User: The target is a DUF6998 domain-containing protein from Alphaproteobacteria.

Target sequence: MIILPDPIKALYAAHIAMCKHFAHTGLTFTLDGKLVGDIGEAVVAEAFGITLCRQRTPGVDGHAVDGRSVQIKATGLAKAGPAFTPGEGIADHLIFVRIDFAAGNATVLYNGPEAPVRRLLPAIWSGTKVVRLAQVLITDATVSNERRLLRVR

Starting minibinder: SLKQENWNLRAQKLQAALEDDGDDEEFDGEGATEDEAYQFYKQREEAAKNLSPEQKAEREKKRQKRVAELKKQIKAVLKKMGVPEEFIAKFFSQ

This is the structural model for those sequences.
Amino acid sequence: MIILPDPIKALYAAHIAMCKHFAHTGLTFTLDGKLVGDIGEAVVAEAFGITLCRQRTPGVDGHAVDGRSVQIKATGLAKAGPAFTPGEGIADHLIFVRIDFAAGNATVLYNGPEAPVRRLLPAIWSGTKVVRLAQVLITDATVSNERRLLRVR
Amino acid sequence: SLKQENWNLRAQKLQAALEDDGDDEEFDGEGATEDEAYQFYKQREEAAKNLSPEQKAEREKKRQKRVAELKKQIKAVLKKMGVPEEFIAKFFSQ
């Protein structure tokens, strides 16, 4: 379990206050998309000592200390697995986290080689496909300890 | 015999997979964005709260079939990991 830094907790408190203020509009002001993805990358990179890439490479967000390429996936939903689009490369390693903004933490749901997770998807697809959370958890249970990235924090 | 501590940690992850109570169809949106995928799951969670008794029974029947398949898969994983049969039986009891 990764504890979210105080600035993220402050962001969530402000987000809730904004939603309450404008509740009558029917607008949702969803915490999603690029912001949640960037929070996930930043939090995971700090926790595991990953050097994030300066330029976007589809399917690779950074590199571990030992040189493995790493993809980082994050969700704010309790039951969702990781989402993939066609054309993303396959990194050596995948870290998938669930961010719980209200509790102020992120849970590591997968920490292992990416390929076993990518094999849960068809060889060819279009748009976004989400791997079922239960299958990701089963796959994580099969990862040998030697293959996991270690926390630095 | 196998190292007890290694099984317990992995068994917790496998138990969490069984406790997934969603009747979740995989999102397969051609051309869809990641945000649309997450809205699909969010809307299904909300819809599940408003089901009729017959709809709840149908979803539970489908969930039980899915759980049965997951149990078969998990049993195979535990056997491949070399977990003793007594522990496998205990894992699936209660």
């Amino acid at each position: 379990m990764i504890i979210l830094p105080d600035p993220i907790k402050a962001l969530y408190a402000a987000h809730i206050a904004m939603c309450k203020h404008f509740a009558h509009t029917g607008l949702t002001f969803t915490l999603d998309g690029k912001l949640v993805g960037d929070i996930g990358e930043a939090v995971v990179a700090e926790a595991f000592g990953i050097t994030l890439c300066r330029q976007r490479t589809p399917g690779v967000d950074g590199h571990a200390v030992d040189g493995r390429s790493v993809q980082i996936k994050a969700t704010g939903l309790a039951k969702a697995g990781p989402a993939f689009t066609p054309g993303e490369g396959i990194a050596d390693h995948l870290i998938f986290v669930r961010i719980d903004f209200a509790a102020g933490n992120a849970t590591v749901l997968y920490n292992g080689p990416e390929a076993p997770v990518r094999r849960l998807l068809p060889a060819i697809w279009s748009g976004t496909k989400v791997v079922r959370l239960a299958q990701v958890l089963i796959t994580d249970a099969t990862v040998s300890n030697e293959r996991r990235l270690l926390r630095v924090r | 015999s196998l190292k007890q501590e290694n099984w317990n940690l992995r068994a917790q992850k496998l138990q969490a997979a069984l406790e997934d109570d969603g009747d979740d169809e995989e999102f397969d949106g051609e051309g869809a964005t990641e945000d649309e995928a997450y809205q699909f799951y969010k809307q299904r969670e909300e819809a599940a709260k408003n089901l009729s008794p017959e709809q709840k029974a149908e979803r539970e029947k489908k969930r039980q079939k899915r759980v049965a398949e997951l149990k078969k898969q998990i049993k195979a994983v535990l056997k491949k990991m070399g977990v003793p049969e007594e522990f496998i039986a205990k894992f699936f009891s209660q």

Model: Nothing here is measured in a lab: every structure and outcome is a computed prediction.

User: With the starting binder as the reference, take A16→P/D35→E. A16, in helix 1, grazes target L137, and D35, in helix 2, lies near the like-charged target D32. Is this variant predicted to bind better?

Model: No, predicted worse. Both new residues keep the old contacts, but binder R10 and K13 lose hydrogen bonds to the backbone of target V143 and V108, respectively. Proline may distort helix 1, though this pair alone cannot assign blame.

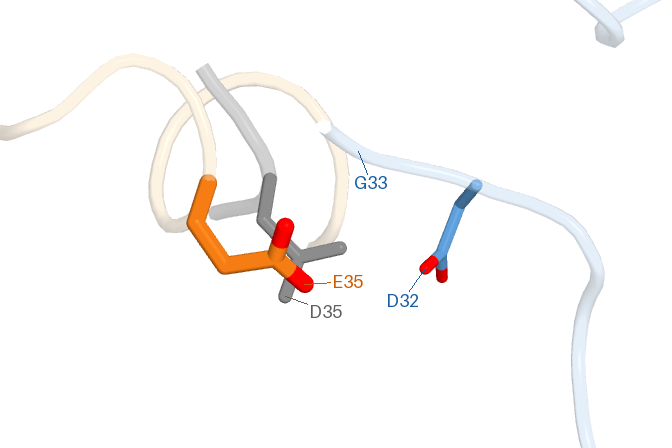
D35→E near target D32 and G33, with the old side chain gray, the new one orange and target residues blue. The close-ups each come from a single predicted structure, whose polar contacts are dashed; a bond that most other predictions lack is treated as absent in the text.

User: Binder R10, in helix 1, hydrogen-bonds to target N145 and the backbone of A141 and V143. Binder Y38, in helix 2, rests on target L77. How would you describe the impact of R10→K/Y38→V on binding?

Model: Negligible, most likely. K10 keeps both backbone bonds but drops N145, while V38 only brushes target D32 and L77. Lysine seems an adequate donor, and the large ring at 38 appears dispensable here.

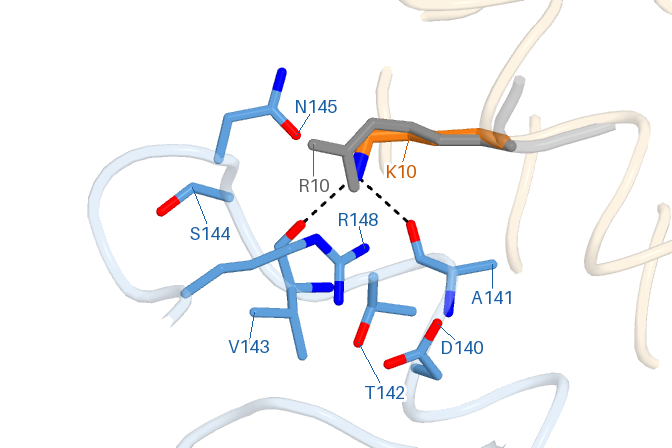
R10→K beside target A141, V143, N145 and R148.

User: Binder K13, in helix 1, forms a salt bridge with target D140, bonds to the V108 backbone and lies against L137 and A141. Binder loop residue E26 touches target R132. Summarise the predicted consequence of K13→Y/E26→D.

Model: Greatly reduced binding is predicted. No reliable bound arrangement emerges, so there are no new contacts to interpret. Tyrosine removes a charge and aspartate has less reach, but the cause could be either swap or their combination.

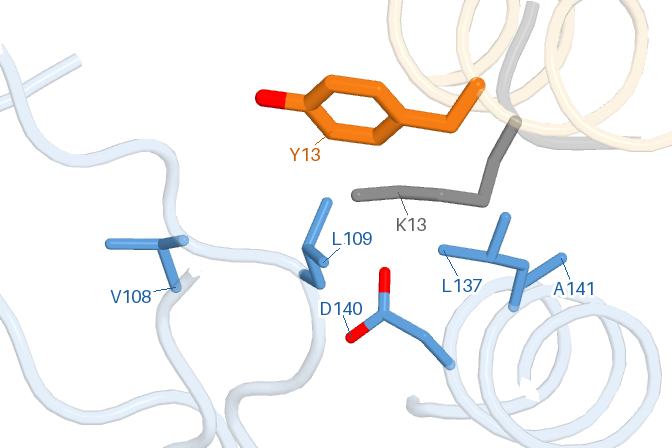
K13→Y with target V108, L137, D140 and A141.

User: Binder Q73, in helix 3, hydrogen-bonds to target Q135 and touches I138. Is binding lost with Q73→M?

Model: Yes, predicted binding declines. Methionine touches both residues without the hydrogen bond, and binder K13 loses its bond to target V108. The glutamine amide probably suits this polar neighbour better than a greasy side chain does.

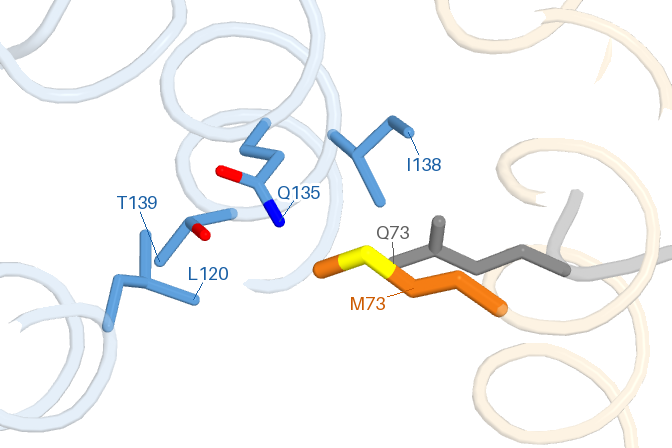
Q73→M next to target Q135 and I138.

User: Would R10→K alone, at the arginine that bonds to target A141, V143 and N145, help or hurt?

Model: Neither, really, in the prediction. Again lysine keeps the two backbone bonds and gives up N145, suggesting that this last bond contributes little.

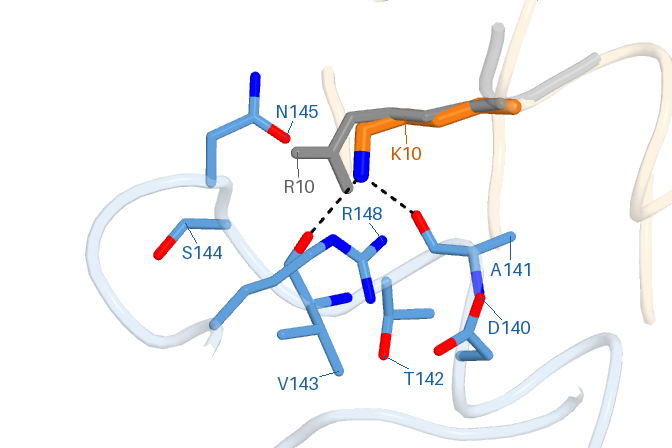
R10→K alone, with target A141, V143 and N145.

User: Now D35→E alone, where the binder's aspartate sits near target D32. Is this variant predicted to be the better binder?

Model: No, predicted comparable. Glutamate leaves the same two negative charges close together. This points to A16→P as the likely source of the first variant's decline.

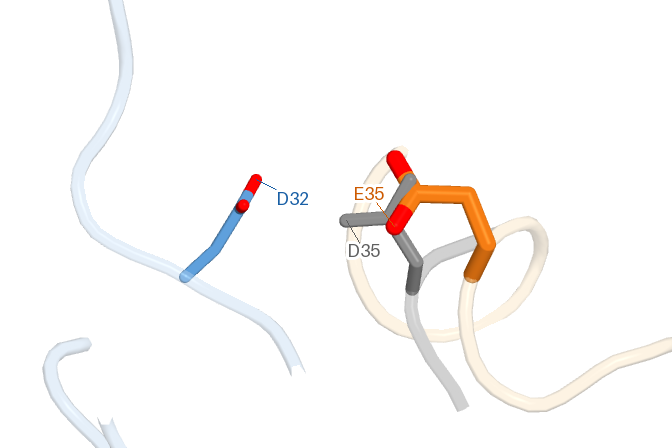
D35→E alone, near target D32.

User: Binder K13 pairs with target D140, and binder A17, one helical turn along, nestles against target A134, L137 and I138. What impact does K13→I/A17→R have?

Model: Negative, most likely. I13 makes no lasting contact, while R17 takes over the D140 salt bridge and V108 backbone bond, keeping only L137 of alanine's partners. The binder appears to shift, and recovering those polar contacts does not seem to compensate.

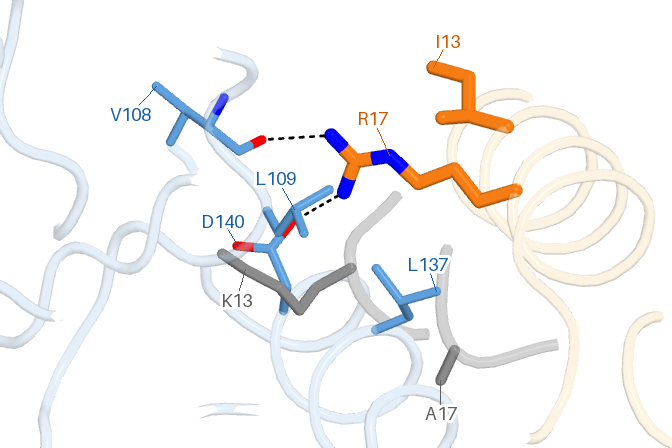
K13→I/A17→R near target V108, L137 and D140, with the old binder laid onto the new pose.

User: Summarise what A17→P does to binding, at that same alanine against target A134, L137 and I138.

Model: Reduced binding is predicted. Proline touches all three, yet binder R10 and K13 lose their bonds to target V143 and V108, just as with proline at 16. Lacking a backbone NH, it probably disturbs the helix that positions these side chains.

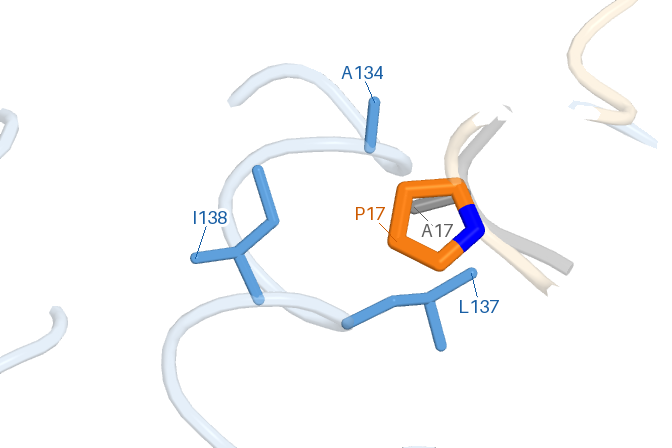
A17→P against target A134, L137 and I138.

User: Binder L9, in helix 1, has no consistent contact with the target. Is binding lost with L9→Y?

Model: No, a gain is predicted. Tyrosine hydrogen-bonds to target D140 and lies against R148. Its length and hydroxyl probably let it engage a charged patch that leucine cannot use. This variant becomes the reference.

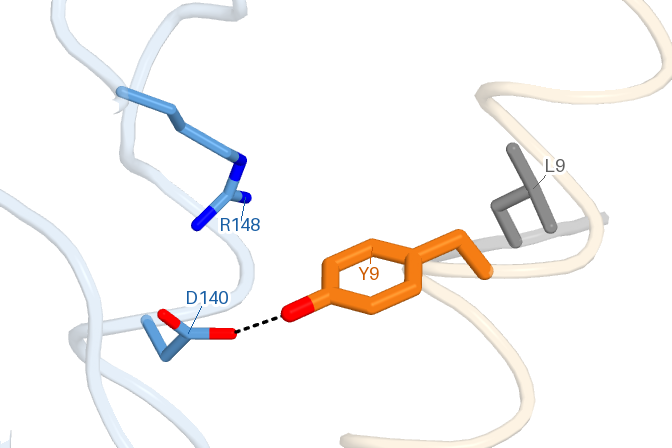
L9→Y with target D140 and R148.

User: Binder A37, in helix 2, just brushes target V130. Would A37→I help or hurt the interaction?

Model: Neither, by the prediction. Isoleucine settles against target T128 and V130, and binder Y41 picks up target L77 and A80. The added contacts bring no clear benefit, so the reference keeps alanine.

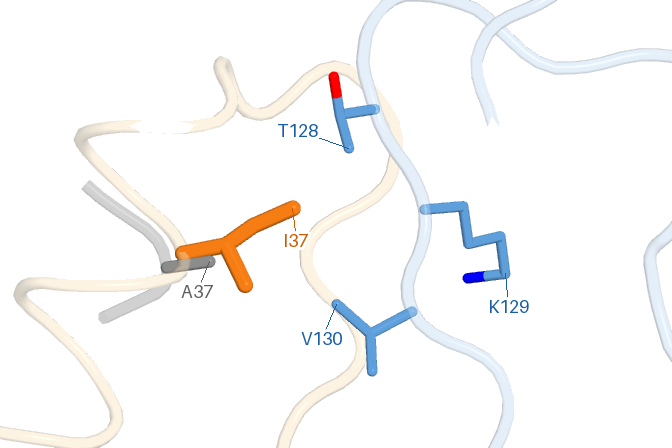
A37→I beside target T128, K129 and V130.

User: Binder A17 faces target A134, L137 and I138, and D20, in the following loop, also touches A134. Is A17→V/D20→Y predicted to bind better?

Model: No, predicted far worse. V17 keeps alanine's partners and Y20 lies on target K79, but binder Y9 loses target D140 and R148, and binder R10 no longer rests on target A141. Added bulk may displace helix 1, though the two swaps cannot be separated.

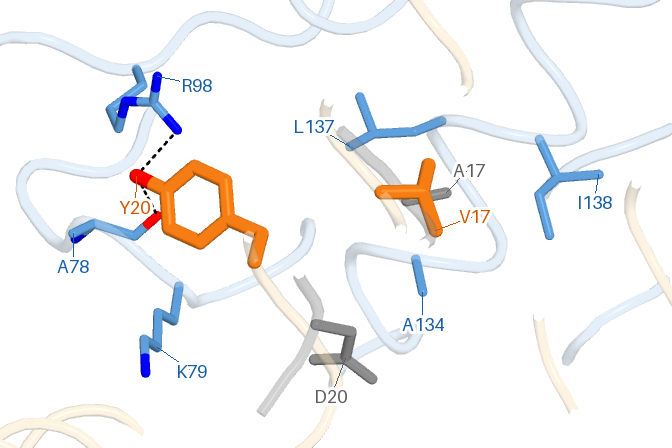
A17→V/D20→Y among target K79, A134, L137 and I138.

User: In the reference, binder E26 forms a salt bridge with target R132, and V77, in helix 3, grazes target I138 and T142. How would you describe the impact of E26→V/V77→E?

Model: Negligible, most likely. V26 trades the salt bridge for nonpolar contact with target V130 and R132, and E77 leans on T142. Either the bridge matters little or the new contacts offset its loss.

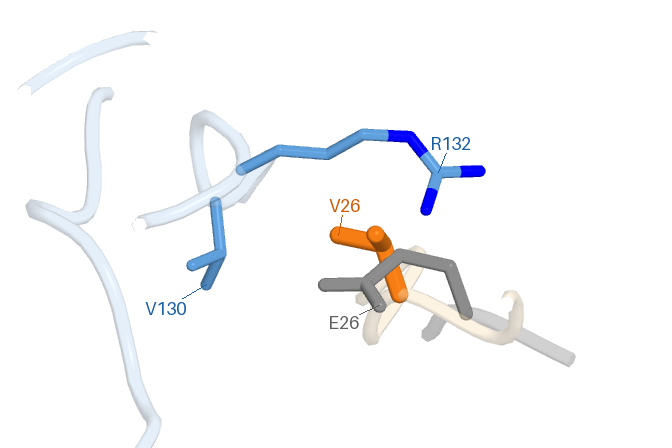
E26→V beside target V130 and R132.

User: Binder N6, early in helix 1, lightly touches target N145, while Q39, in helix 2, has no regular partner. Summarise the consequence of N6→E/Q39→E.

Model: Enhanced binding is predicted, and both swaps enter the reference. E6 sits more fully against N145, and binder Y38 exchanges target T30 for T75, A80 and a backbone bond to G81. E39 lands near the like-charged target D32, which hardly explains a gain. Glutamate's longer reach at 6 may help, but neither swap is tested alone.

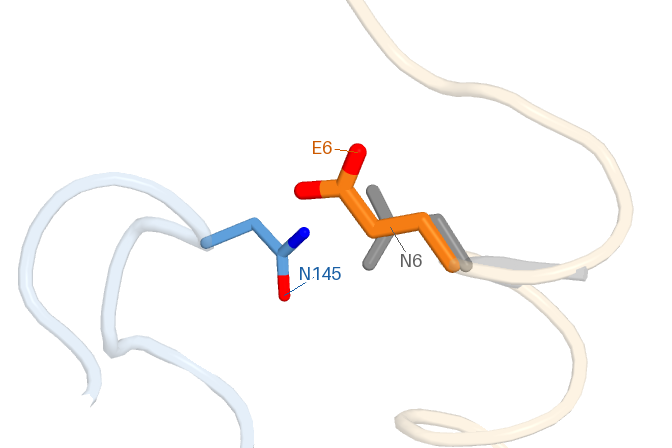
N6→E next to target N145.

User: Binder K13 now bonds to the backbone of target V108 and L109 and pairs with D140, while binder V77 still skims target I138 and T142. Is binding lost with K13→Y/V77→L?

Model: No, it's predicted to be preserved. Y13 keeps the V108 bond and spreads over target L109, L137 and D140, while L77 meets T142. Ring packing may replace the salt bridge. The earlier collapse with K13→Y therefore seems to depend on E26→D or on that older background. The reference stays.

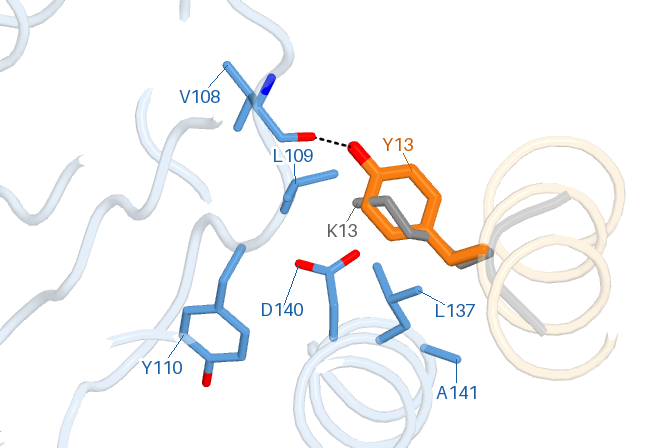
K13→Y among target V108, L109, L137 and D140.

User: Binder loop residue D23 hydrogen-bonds through its backbone to target R132, and Q43, in helix 2, has no stable target contact. Would D23→P/Q43→E help or hurt?

Model: Help, according to the prediction, and this becomes the reference. P23 keeps the backbone bond and E43 still has no partner. Binder D20 gains a salt bridge with target R132, while binder Y38 returns to target T30. Proline may stiffen the loop in a useful shape, although the credit could also belong to E43.

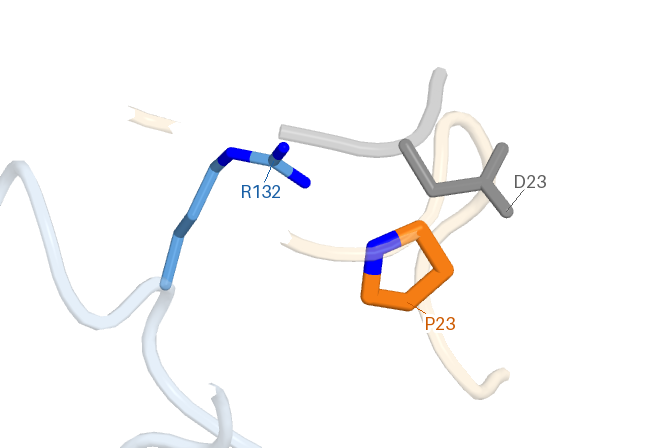
D23→P beside target R132.

User: Binder V77 makes only glancing contact with target I138 and T142. Is V77→F predicted to be the better binder?

Model: No, predicted comparable. The ring covers target A141 and T142, while binder L70 loses target A134. With glutamate and leucine also tolerated in paired swaps, position 77 looks like a permissive edge.

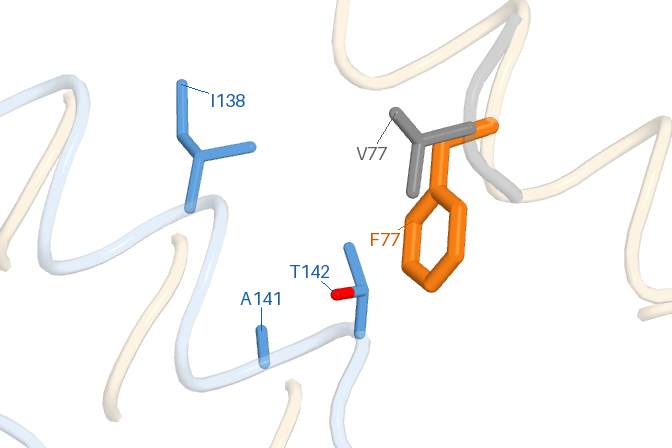
V77→F near target I138, A141 and T142.

User: Binder R10 bonds to the backbone of target A141 and V143, and binder A17 still sits against target A134, L137 and I138. What is the impact of R10→K/A17→D?

Model: Strongly negative, most likely, with no dependable bound structure. Since R10→K alone is neutral in the starting binder, suspicion falls on D17, which would press a charge into a nonpolar patch.

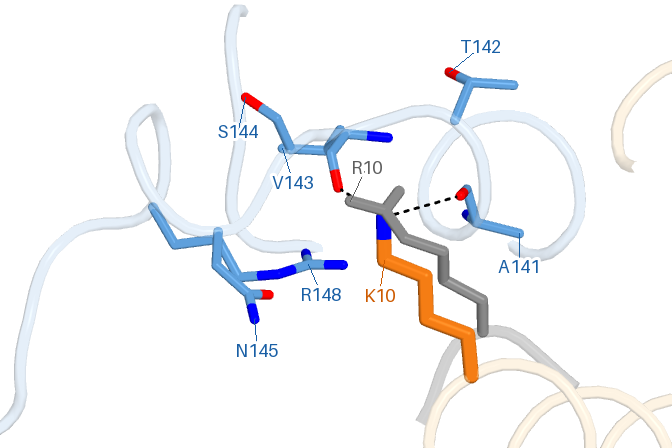
R10→K with target A141, V143 and N145.

User: Summarise the binding consequence of A17→F, replacing the methyl that meets target A134, L137 and I138.

Model: Sharply reduced binding is predicted. F17 touches target L133, A134 and L137 but leaves I138. Binder Y9 loses target D140 and R148, and binder K13 no longer lies against D140. The ring is probably too large, pushing helix 1 out of place despite being nonpolar.

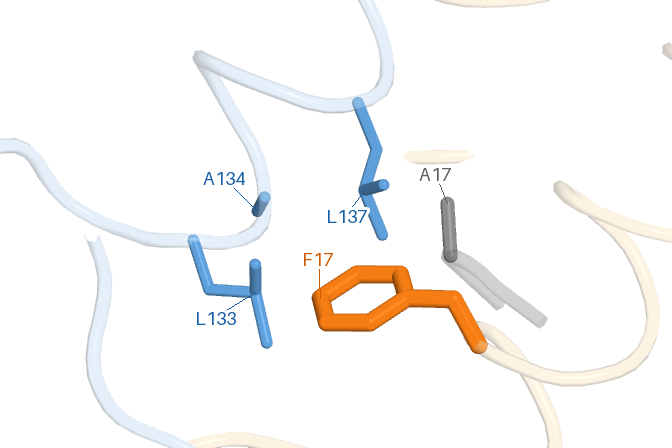
A17→F near target L133, A134 and L137, with the old binder laid onto the new pose.

User: Which design comes out best, and what does this target want?

Model: The best carries N6→E/L9→Y/D23→P/Q39→E/Q43→E. It is predicted to bind far better than the start, with a confidently modelled interface.

Final sequence: SLKQEEWNYRAQKLQAALEDDGPDEEFDGEGATEDEAYEFYKEREEAAKNLSPEQKAEREKKRQKRVAELKKQIKAVLKKMGVPEEFIAKFFSQ

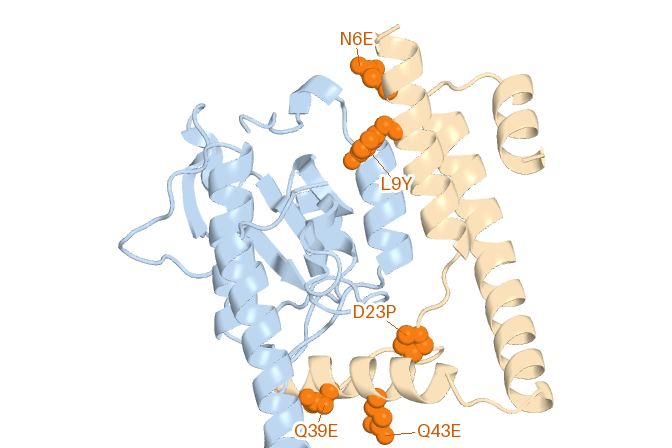
The final complex, with the target pale blue, the binder pale orange and side chains that differ from the start as orange spheres.

The predictions favor an undistorted helix 1 lying along the target helix that carries A134, L137, I138, D140 and A141. Binder position 17 wants alanine, since every variant with something larger fares worse, and binder L14, L70 and I74 supply nonpolar contact around it. Tyrosine at 9, reaching target D140 and R148, is the one gain traced to a single swap. Position 10 suits a long hydrogen-bond donor, arginine or lysine. Position 13 suits a side chain able to reach the target backbone around V108 and L109: lysine or, in one setting, tyrosine. Glutamine at 73 suits target Q135.

In the binder's loop, D20, D21 and D28 pair with target R132, K79 and K129, respectively. The paired swaps also favor proline at 23 and glutamates at 6, 39 and 43, without showing which matter most. Extra bulk at 37 or 77 brings no predicted gain. The changes to avoid are proline at 16 or 17, bulk or charge at 17, and methionine in place of the amide at 73.